Side-chain replacements in a nanobody against a bacterial peptidyl-prolyl cis-trans isomerase

This site on a bacterial peptidyl-prolyl cis-trans isomerase poses a mixed chemical problem. A binder has to cover aromatic and aliphatic side chains while also meeting polar loops, whose amides and backbone groups need hydrogen-bond partners once water is displaced. The binder here is a 126-residue nanobody. All structures and outcomes below are computed predictions, not experimental measurements.

Target sequence: MPKVIGFNYTLTNSNNEVLDTSSEHGPLLFLEGVGQIIPGLEEKVIGMAVGEKAKIDVAAADAYGNKNDELIIKVQKSQFPADAQLNIGDVFQVNQDQGLPPFTIVELQGEEVTLDGNHPLAGQDLTFDIEITEVREATDEEVAHGHAHGVGGVQH

Starting nanobody: EVQLVESGGGLVQAGGSLRLFCAASGFTFGFYLTAWLRQAPGKRREWVADILPFGGTRYADSVKDRFTISRDNAKNTVSLQMNSLKPEDTAIYFCARVEYTPLPDGSGSLKPIVYWGQGTQVTVSS

Co-folded model of the target and the binder:
Amino acid sequence: MPKVIGFNYTLTNSNNEVLDTSSEHGPLLFLEGVGQIIPGLEEKVIGMAVGEKAKIDVAAADAYGNKNDELIIKVQKSQFPADAQLNIGDVFQVNQDQGLPPFTIVELQGEEVTLDGNHPLAGQDLTFDIEITEVREATDEEVAHGHAHGVGGVQH
Amino acid sequence: EVQLVESGGGLVQAGGSLRLFCAASGFTFGFYLTAWLRQAPGKRREWVADILPFGGTRYADSVKDRFTISRDNAKNTVSLQMNSLKPEDTAIYFCARVEYTPLPDGSGSLKPIVYWGQGTQVTVSS
Repeated sequence: MPKVIGFNYTLTNSNNEVLDTSSEHGPLLFLEGVGQIIPGLEEKVIGMAVGEKAKIDVAAADAYGNKNDELIIKVQKSQFPADAQLNIGDVFQVNQDQGLPPFTIVELQGEEVTLDGNHPLAGQDLTFDIEITEVREATDEEVAHGHAHGVGGVQH
Repeated sequence: EVQLVESGGGLVQAGGSLRLFCAASGFTFGFYLTAWLRQAPGKRREWVADILPFGGTRYADSVKDRFTISRDNAKNTVSLQMNSLKPEDTAIYFCARVEYTPLPDGSGSLKPIVYWGQGTQVTVSS
């Protein structure tokens, strides 16, 4: 019977910058074995007990992936609305094709704009400092729905 | 099957507030990038805000300090609080989820797959 696992976390990158903490969003609950969290984290969390803490290093390839160079594209400023201000870090829907993610400006050089459509954490080695808050058997409903429900109630 | 359903749209006077909700089935918002986009009549669809699986938020300059994106991991919802609304905010608002899927070549690189909701209308009267 698959389990539901809950944990608190602090996420840092290789430069020890805090990228996220569960204190802002509450603990994460996931159903094991269905790919709800990154594999490098899941394989190390399975089998841990409530109250157990771990510092888990996850290489980029096992986290949000290595950068995909095909998602790094160069376009001309003329392809943007004439009144757009273009700054590094700005996010755009580059075209109306619904198969492409939002793109972030990562470089501006003359009339050329470099856009990156990768996950913002792609290419980063990550460290998770976690504490297990919950380990329980999944309900039949959670298994059928393919995701965990919140503590103390069923959410649809 | 991944589905996204937006709600909370409506008619509001300028200066007012609305809260949009994006409910998901078939996946957990906490582990994927979730975005709000909008499309005004006759305009291109534009990115408004997004929230990263582990907490970072980003906003278009036109909505910065007026809109707040947040998520509730236990309920699989993402919301957009819209304050100080202007007629220029009138649009159909879409929720999108970007799932980054490993390429089958073993490289560790990811390919994005984007799922869209049907949209909810927000109309701001002067």

Numbering runs sequentially along each chain and follows no antibody scheme. Every replacement is in the binder, and each mutant is compared with its parent, the best design up to that point.

In the binder, Phe31 of CDR1 rests against target Leu28, Phe30, Gln36 and Ile37, and Pro112 of CDR3 against target Leu71 and Pro101. What is the net effect on predicted binding when the parent is altered to give F31M+P112I?

Prediction: A net loss. The mutant cannot be placed reliably on the target, and the loss cannot be assigned to either replacement alone. The parent stays.

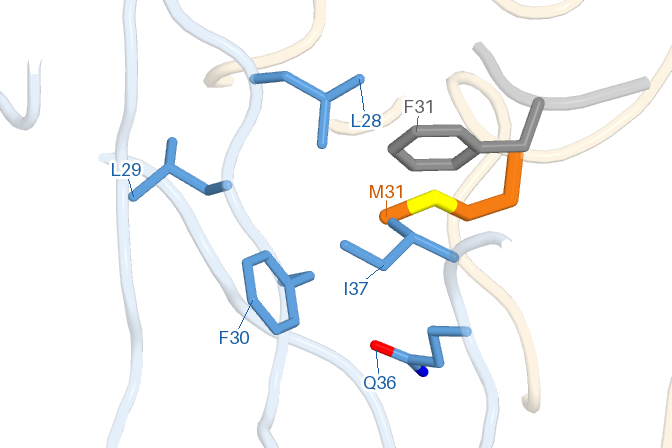
F31M near target Leu28, Phe30, Gln36 and Ile37, with the old side chain gray, the new one orange and target residues blue. In every panel, a dashed line is a polar contact in that particular model; only those that persist from model to model count as bonds in the text.

Binder Leu33, in CDR1, lies against target Pro120. If the binder carried L33P, would its modelled binding get stronger?

Prediction: No, it would weaken instead, so leucine stays. No dependable bound structure emerges. Proline has less reach and lacks a backbone NH, so it may both give up the contact and distort the end of the loop.

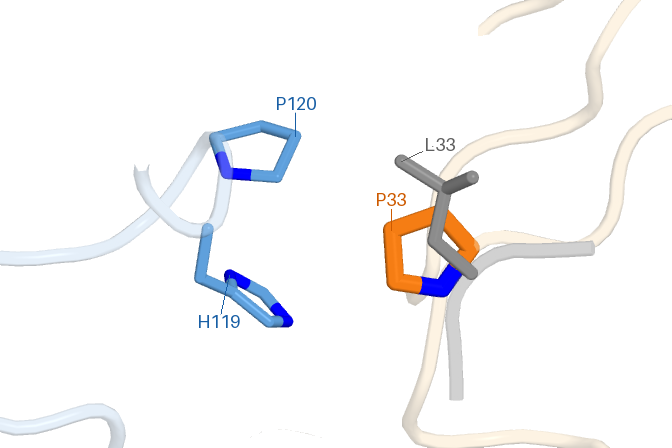
L33P beside target His119 and Pro120.

Binder Phe29, also in CDR1, has no lasting contact with the target. Would F29S be expected to mature affinity?

Prediction: Yes, it matures affinity, and this mutant becomes the parent. Ser29 only grazes target Gly35 and Gln36, but binder Gly30 gains a backbone-to-backbone hydrogen bond with that glycine. Binder Phe31 shifts from target Gln36 and Ile37 to Ile38 and Pro39, while binder Pro53 leaves target Tyr64. Removing the bulky ring probably lets CDR1 settle differently.

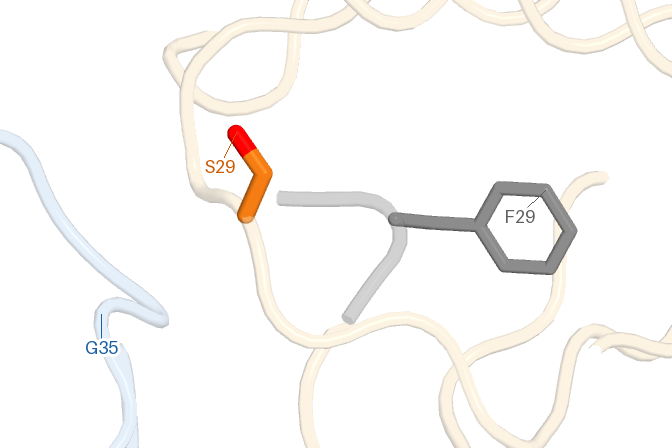
F29S near target Gly35, with the old binder overlaid on the new pose.

Binder Pro112 sits against target Leu71 and Pro101. Does the P112V mutant gain or lose predicted affinity?

Prediction: It loses a great deal and is set aside. Its bound position is uncertain. Valine is similarly small and nonpolar, which suggests that proline's ring matters for the shape it imposes on CDR3.

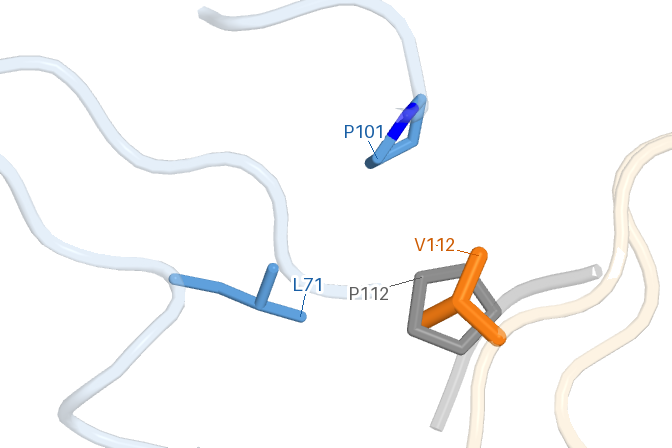
P112V beside target Leu71 and Pro101.

Binder Leu103, in CDR3, just brushes target Asn68. What is the net effect of L103T on computed binding?

Prediction: Essentially none, and the parent stays. Threonine brushes the same residue. Binder Arg44 loses contact with target Gln96, and binder Ser109 loses hydrogen bonds to the backbone of target Asn66 and Lys67, apparently at little cost.

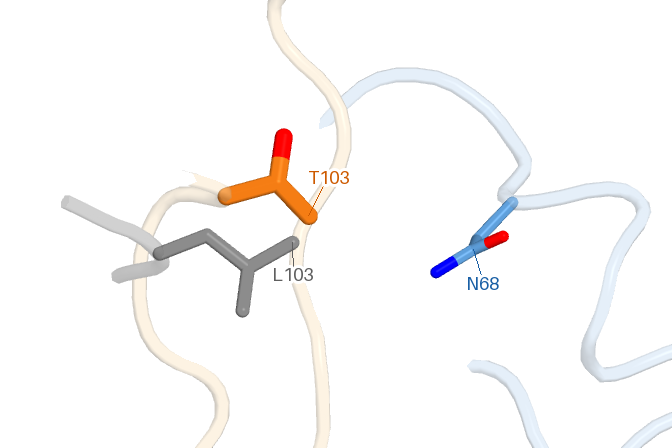
L103T next to target Asn68.

If that same Leu103, with its slight contact to target Asn68, were changed by L103R, would modelled binding get stronger?

Prediction: No, it would weaken sharply, and the mutant is dropped. No trustworthy complex is obtained. Leucine's marginal contact does not explain so large a loss, though a long, positive side chain may be unwelcome near target Lys67.

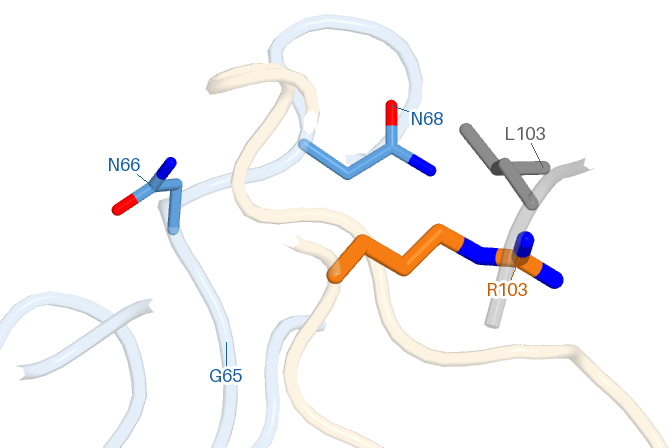
L103R overlaid on the parent's pose, near target Gly65, Asn66 and Asn68.

Binder Tyr100, in CDR3, leans on target Asn118 and His119. Would Y100N count as affinity-maturing in the model?

Prediction: No, it erodes affinity severely, so tyrosine stays. The mutant has no well-defined placement. Asparagine can form hydrogen bonds but probably cannot replace the broad ring face that tyrosine offers this target loop.

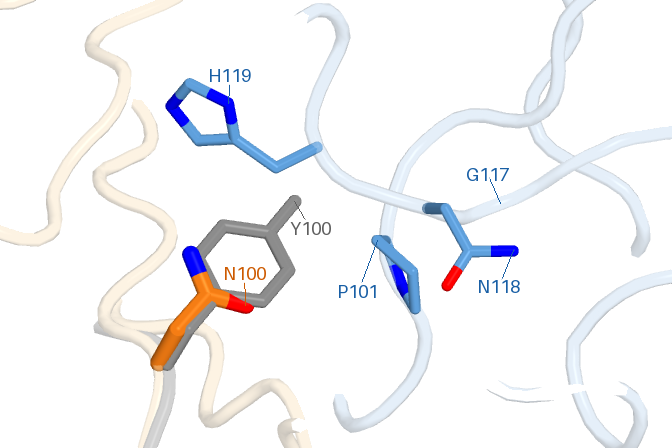
Y100N among target Pro101, Gly117, Asn118 and His119.

Binder Phe31 now contacts target Ile38 and Pro39. Is the F31I mutant expected to gain or lose affinity?

Prediction: It gains affinity and becomes the parent, carrying F29S with it. Ile31 keeps target Ile38 and trades Pro39 for Tyr64, while binder Ser109 loses its hydrogen bond to the backbone of target Asn66. A compact, branched side chain may fit this nonpolar patch better than a flat ring.

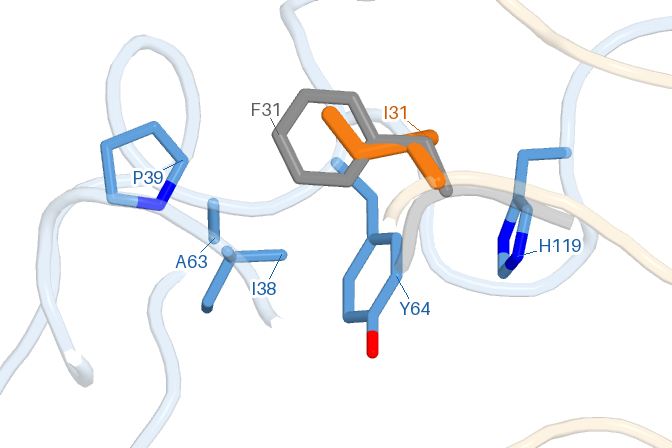
F31I among target Ile38, Pro39, Ala63 and Tyr64.

In CDR3, binder Ser109 hydrogen-bonds to the backbone of target Lys67 and touches Asn68, while binder Pro112 meets target Leu71 and Pro101. What net effect does S109Y+P112V have on predicted binding?

Prediction: A large net loss, and neither replacement is kept. Tyr109 lies along target Asn66, Lys67 and Asn68 without serine's hydrogen bond. Val112 keeps proline's partners, but binder Leu110 loses target Tyr64. P112V alone is very damaging in an earlier parent and may be enough here, leaving the effect of S109Y unknown.

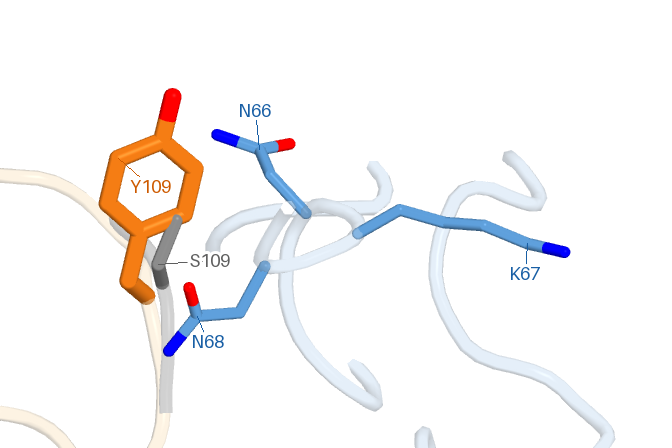
S109Y alongside target Asn66, Lys67 and Asn68.

Binder Arg58, in CDR2, touches target Val91 and hydrogen-bonds to target Thr104. With R58F, would computed binding get stronger?

Prediction: No, it would weaken, so arginine stays. Phe58 finds no stable partner. Binder Trp116 gains contact with target Gln93, but binder Arg45 loses its backbone hydrogen bond to target Gln96. A rigid ring probably lacks the reach and polar tip that suit this position.

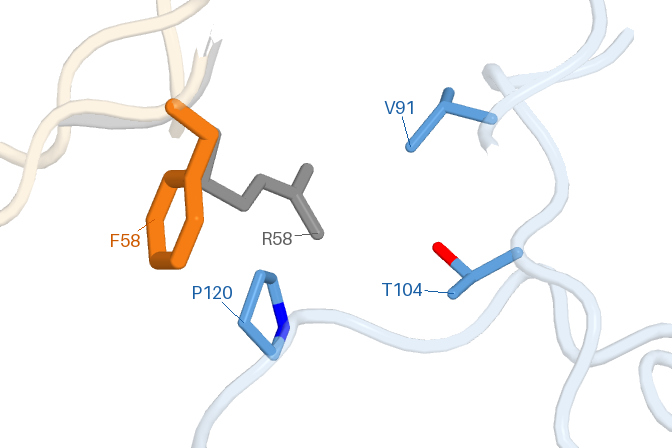
R58F near target Val91, Thr104 and Pro120.

Binder Leu110, in CDR3, nestles against target Tyr64 and Gly65, and its backbone hydrogen-bonds to target Asn68. Would L110Y be predicted to mature affinity?

Prediction: No, it erodes affinity greatly, and the parent stays. The complex cannot be modelled with confidence. Tyrosine may be too large for a spot so close to the target's backbone.

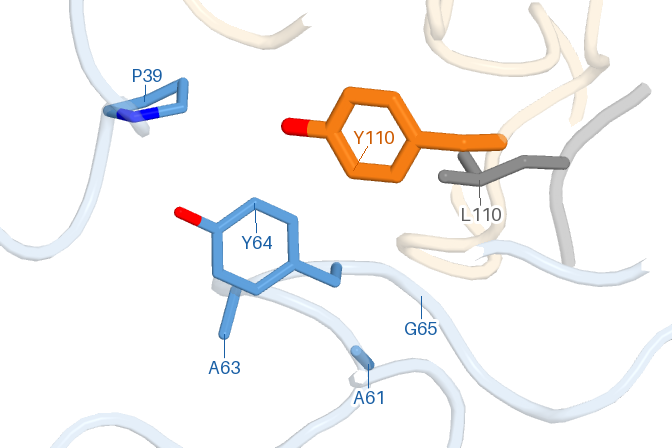
L110Y overlaid on the parent's pose, near target Ala63, Tyr64 and Gly65.

Binder Gly55, in CDR2, hydrogen-bonds through its backbone to target Asp20. Does G55H gain or lose modelled affinity?

Prediction: Neither; affinity is about unchanged, and glycine stays. His55 preserves the bond and adds contact with target Leu121, while binder Ser109 regains its bond to the backbone of target Asn66. Added contacts do not necessarily improve a design.

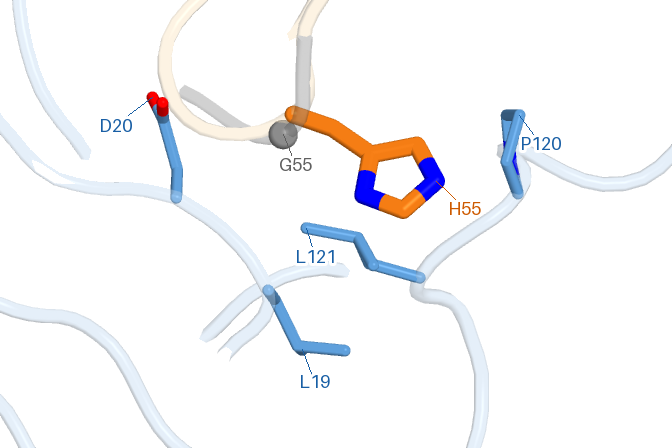
G55H near target Leu19, Asp20, Pro120 and Leu121.

Binder Tyr100 covers target Asn118 and His119, and binder Pro112 adjoins target Leu71 and Pro101. What is the expected net effect of Y100R+P112T on binding?

Prediction: A large net loss, so the parent stands. No credible bound arrangement appears. Both positions are sensitive to single replacements, so losing either ring could contribute.

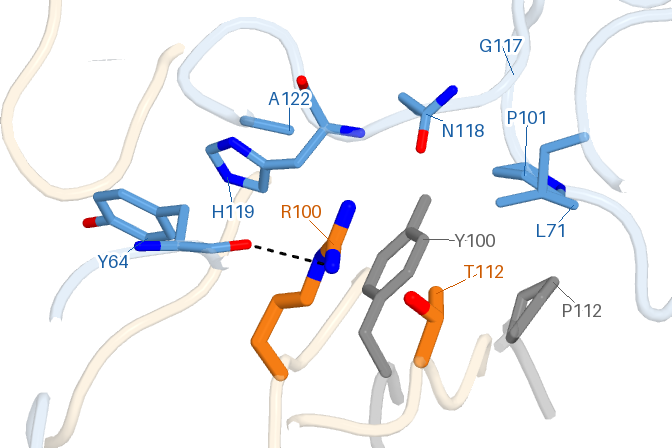
Y100R+P112T with target Leu71, Pro101, Asn118 and His119.

Binder Tyr100 rests on target Asn118 and His119, whereas binder Leu103 only skims target Asn68. If the binder carried Y100S+L103Q, would predicted binding strengthen?

Prediction: No, it would weaken greatly, and the pair is dropped. Ser100 makes no persistent contact, and Gln103 still skims target Asn68. Binder Arg58 loses target Val91 and binder Ser109 loses its bond to target Lys67, although binder Trp116 gains target Gln93. The missing aromatic ring is a plausible cause, but L103Q is not tested alone.

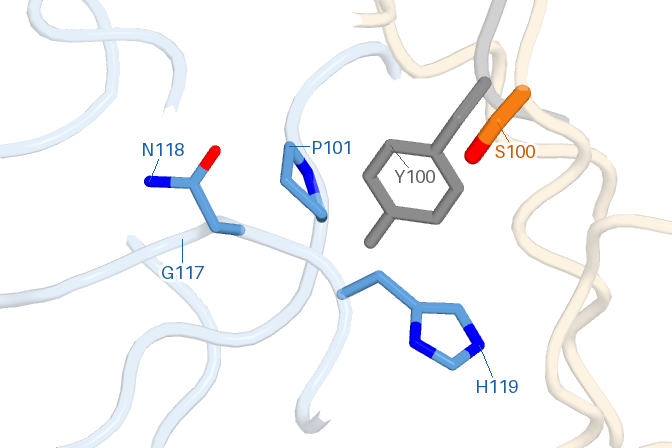
Y100S near target Pro101, Gly117, Asn118 and His119.

Binder Asp50, in CDR2, scarcely reaches target Val91, and binder Gly108, in CDR3, shares a backbone-to-backbone hydrogen bond with target Asn66. Would D50V+G108E mature computed affinity?

Prediction: No, it erodes affinity heavily and is not carried forward. The binding geometry is unresolved. Glutamate may disturb a turn that needs glycine, or valine may upset the base of CDR2, and this mutant cannot separate the two.

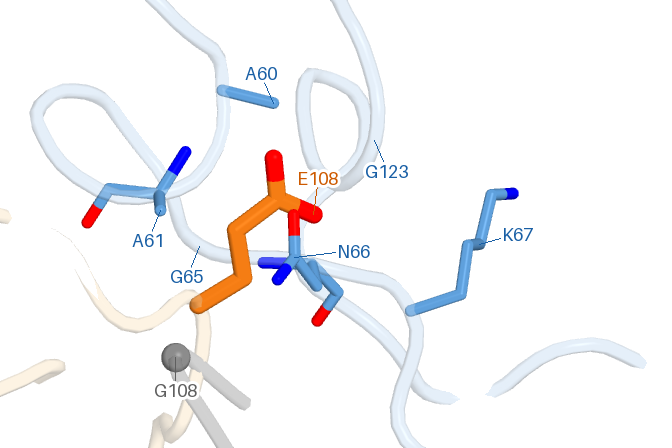
G108E overlaid on the parent's pose, near target Gly65, Asn66 and Lys67.

Binder Arg58 engages target Val91 and Thr104, and the backbone of binder Ser107, in CDR3, hydrogen-bonds to target Asn66. Does R58W+S107Y gain or lose predicted affinity?

Prediction: It loses by a wide margin, and the parent stays. New contacts cannot be assigned reliably. The result agrees with an aromatic ring being a poor substitute for Arg58, though bulk at binder position 107 may also hurt.

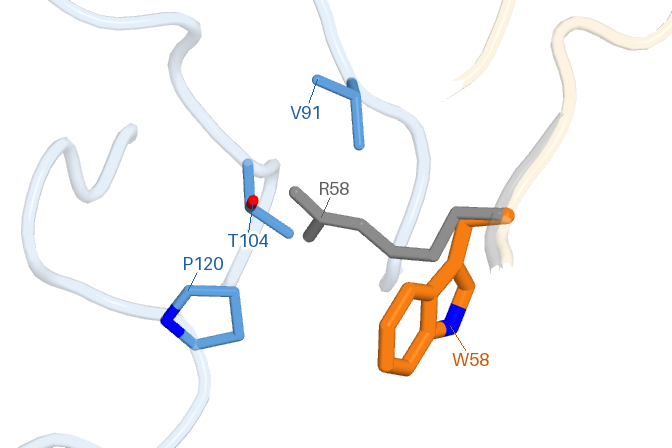
R58W overlaid on the parent's pose, near target Val91, Thr104 and Pro120.

Binder Tyr100 meets target Asn118 and His119, while binder Leu110 meets target Tyr64, Gly65 and Asn68. What is the net effect on modelled binding of Y100L+L110Q?

Prediction: A large net loss, and both are discarded. No convincing complex results. Leucine removes an aromatic face and glutamine puts a polar amide where a nonpolar group sits, so either or both may be responsible.

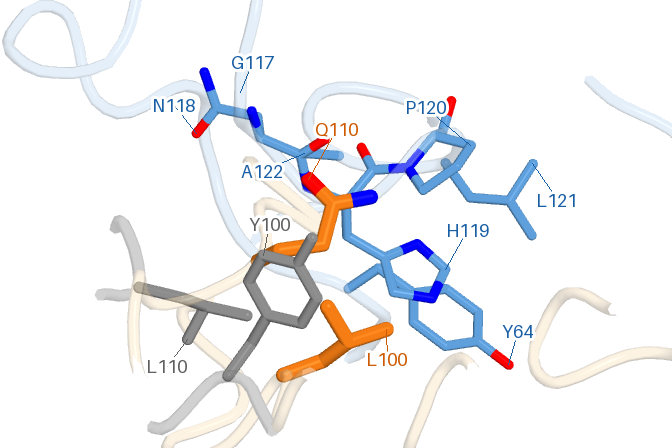
Y100L+L110Q overlaid on the parent's pose, near target Tyr64, Asn118 and His119.

Binder Phe54, in CDR2, occupies a pocket lined by target Phe7, Tyr9, Leu28, Ile37, Leu41 and Phe128, while binder Leu103 lightly touches target Asn68. Would F54M+L103I be expected to mature affinity?

Prediction: Yes, it matures affinity, and both replacements are kept. Met54 retains the pocket contacts except target Ile37, and Ile103 remains peripheral. Binder Trp116 gains target Gln93, while binder Arg58 loses target Val91. Flexible methionine may adapt better to the pocket, but neither replacement can be credited alone.

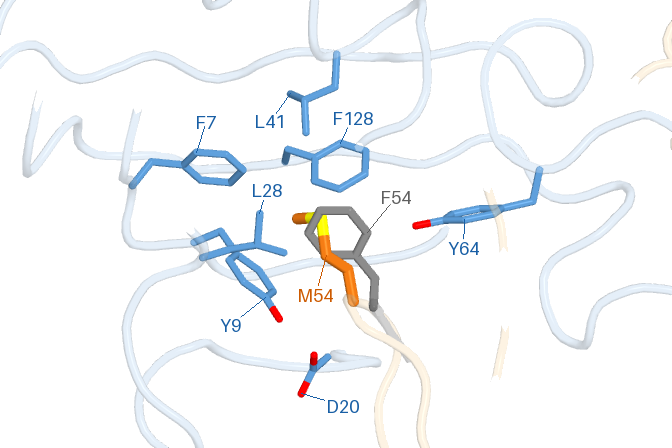
F54M among target Phe7, Tyr9, Leu28, Leu41 and Phe128.

The best design in the series is F29S+F31I+F54M+L103I. It is predicted to be far better than the start, and its interface is modelled with confidence.

Final nanobody: EVQLVESGGGLVQAGGSLRLFCAASGFTSGIYLTAWLRQAPGKRREWVADILPMGGTRYADSVKDRFTISRDNAKNTVSLQMNSLKPEDTAIYFCARVEYTPIPDGSGSLKPIVYWGQGTQVTVSS

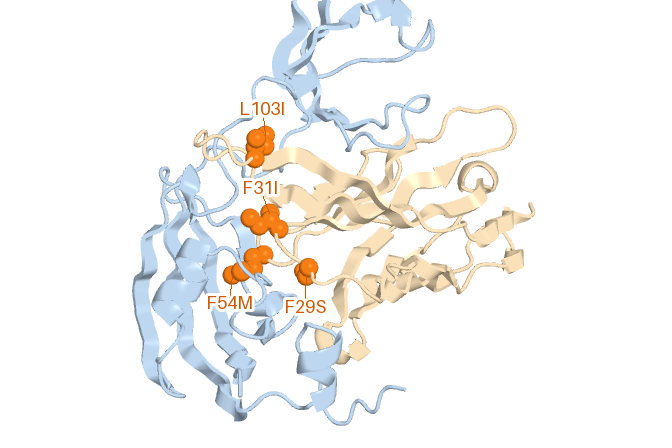
The whole final complex, with the target pale blue, the binder pale orange and side chains that differ from the start as orange spheres.

The predictions favor a binder that meets this target's nonpolar patches with moderately sized hydrophobic side chains. Binder Ile31 lies on target Ile38 and Tyr64, binder Leu33 on target Pro120, and binder Met54, favored together with Ile103, in the pocket around target Phe7 and Phe128. Serine is preferred to phenylalanine at binder position 29, apparently for its effect on neighboring residues.

In CDR3, they favor aromatic Tyr100 against target Asn118 and His119, aliphatic Leu110 against target Tyr64, and rigid Pro112 against target Leu71 and Pro101. Small residues at binder positions 107 to 109 supply hydrogen bonds to target Asn66 and Lys67, although none is varied alone. In CDR2, the backbone of binder Gly55 and Gly56 bonds to target Asp20, and the long, polar Arg58 reaches target Thr104.

The binder changes that the predictions advise against are proline at 33, an aromatic ring at 58 or 110, arginine at 103, and loss of the ring at 100 or 112.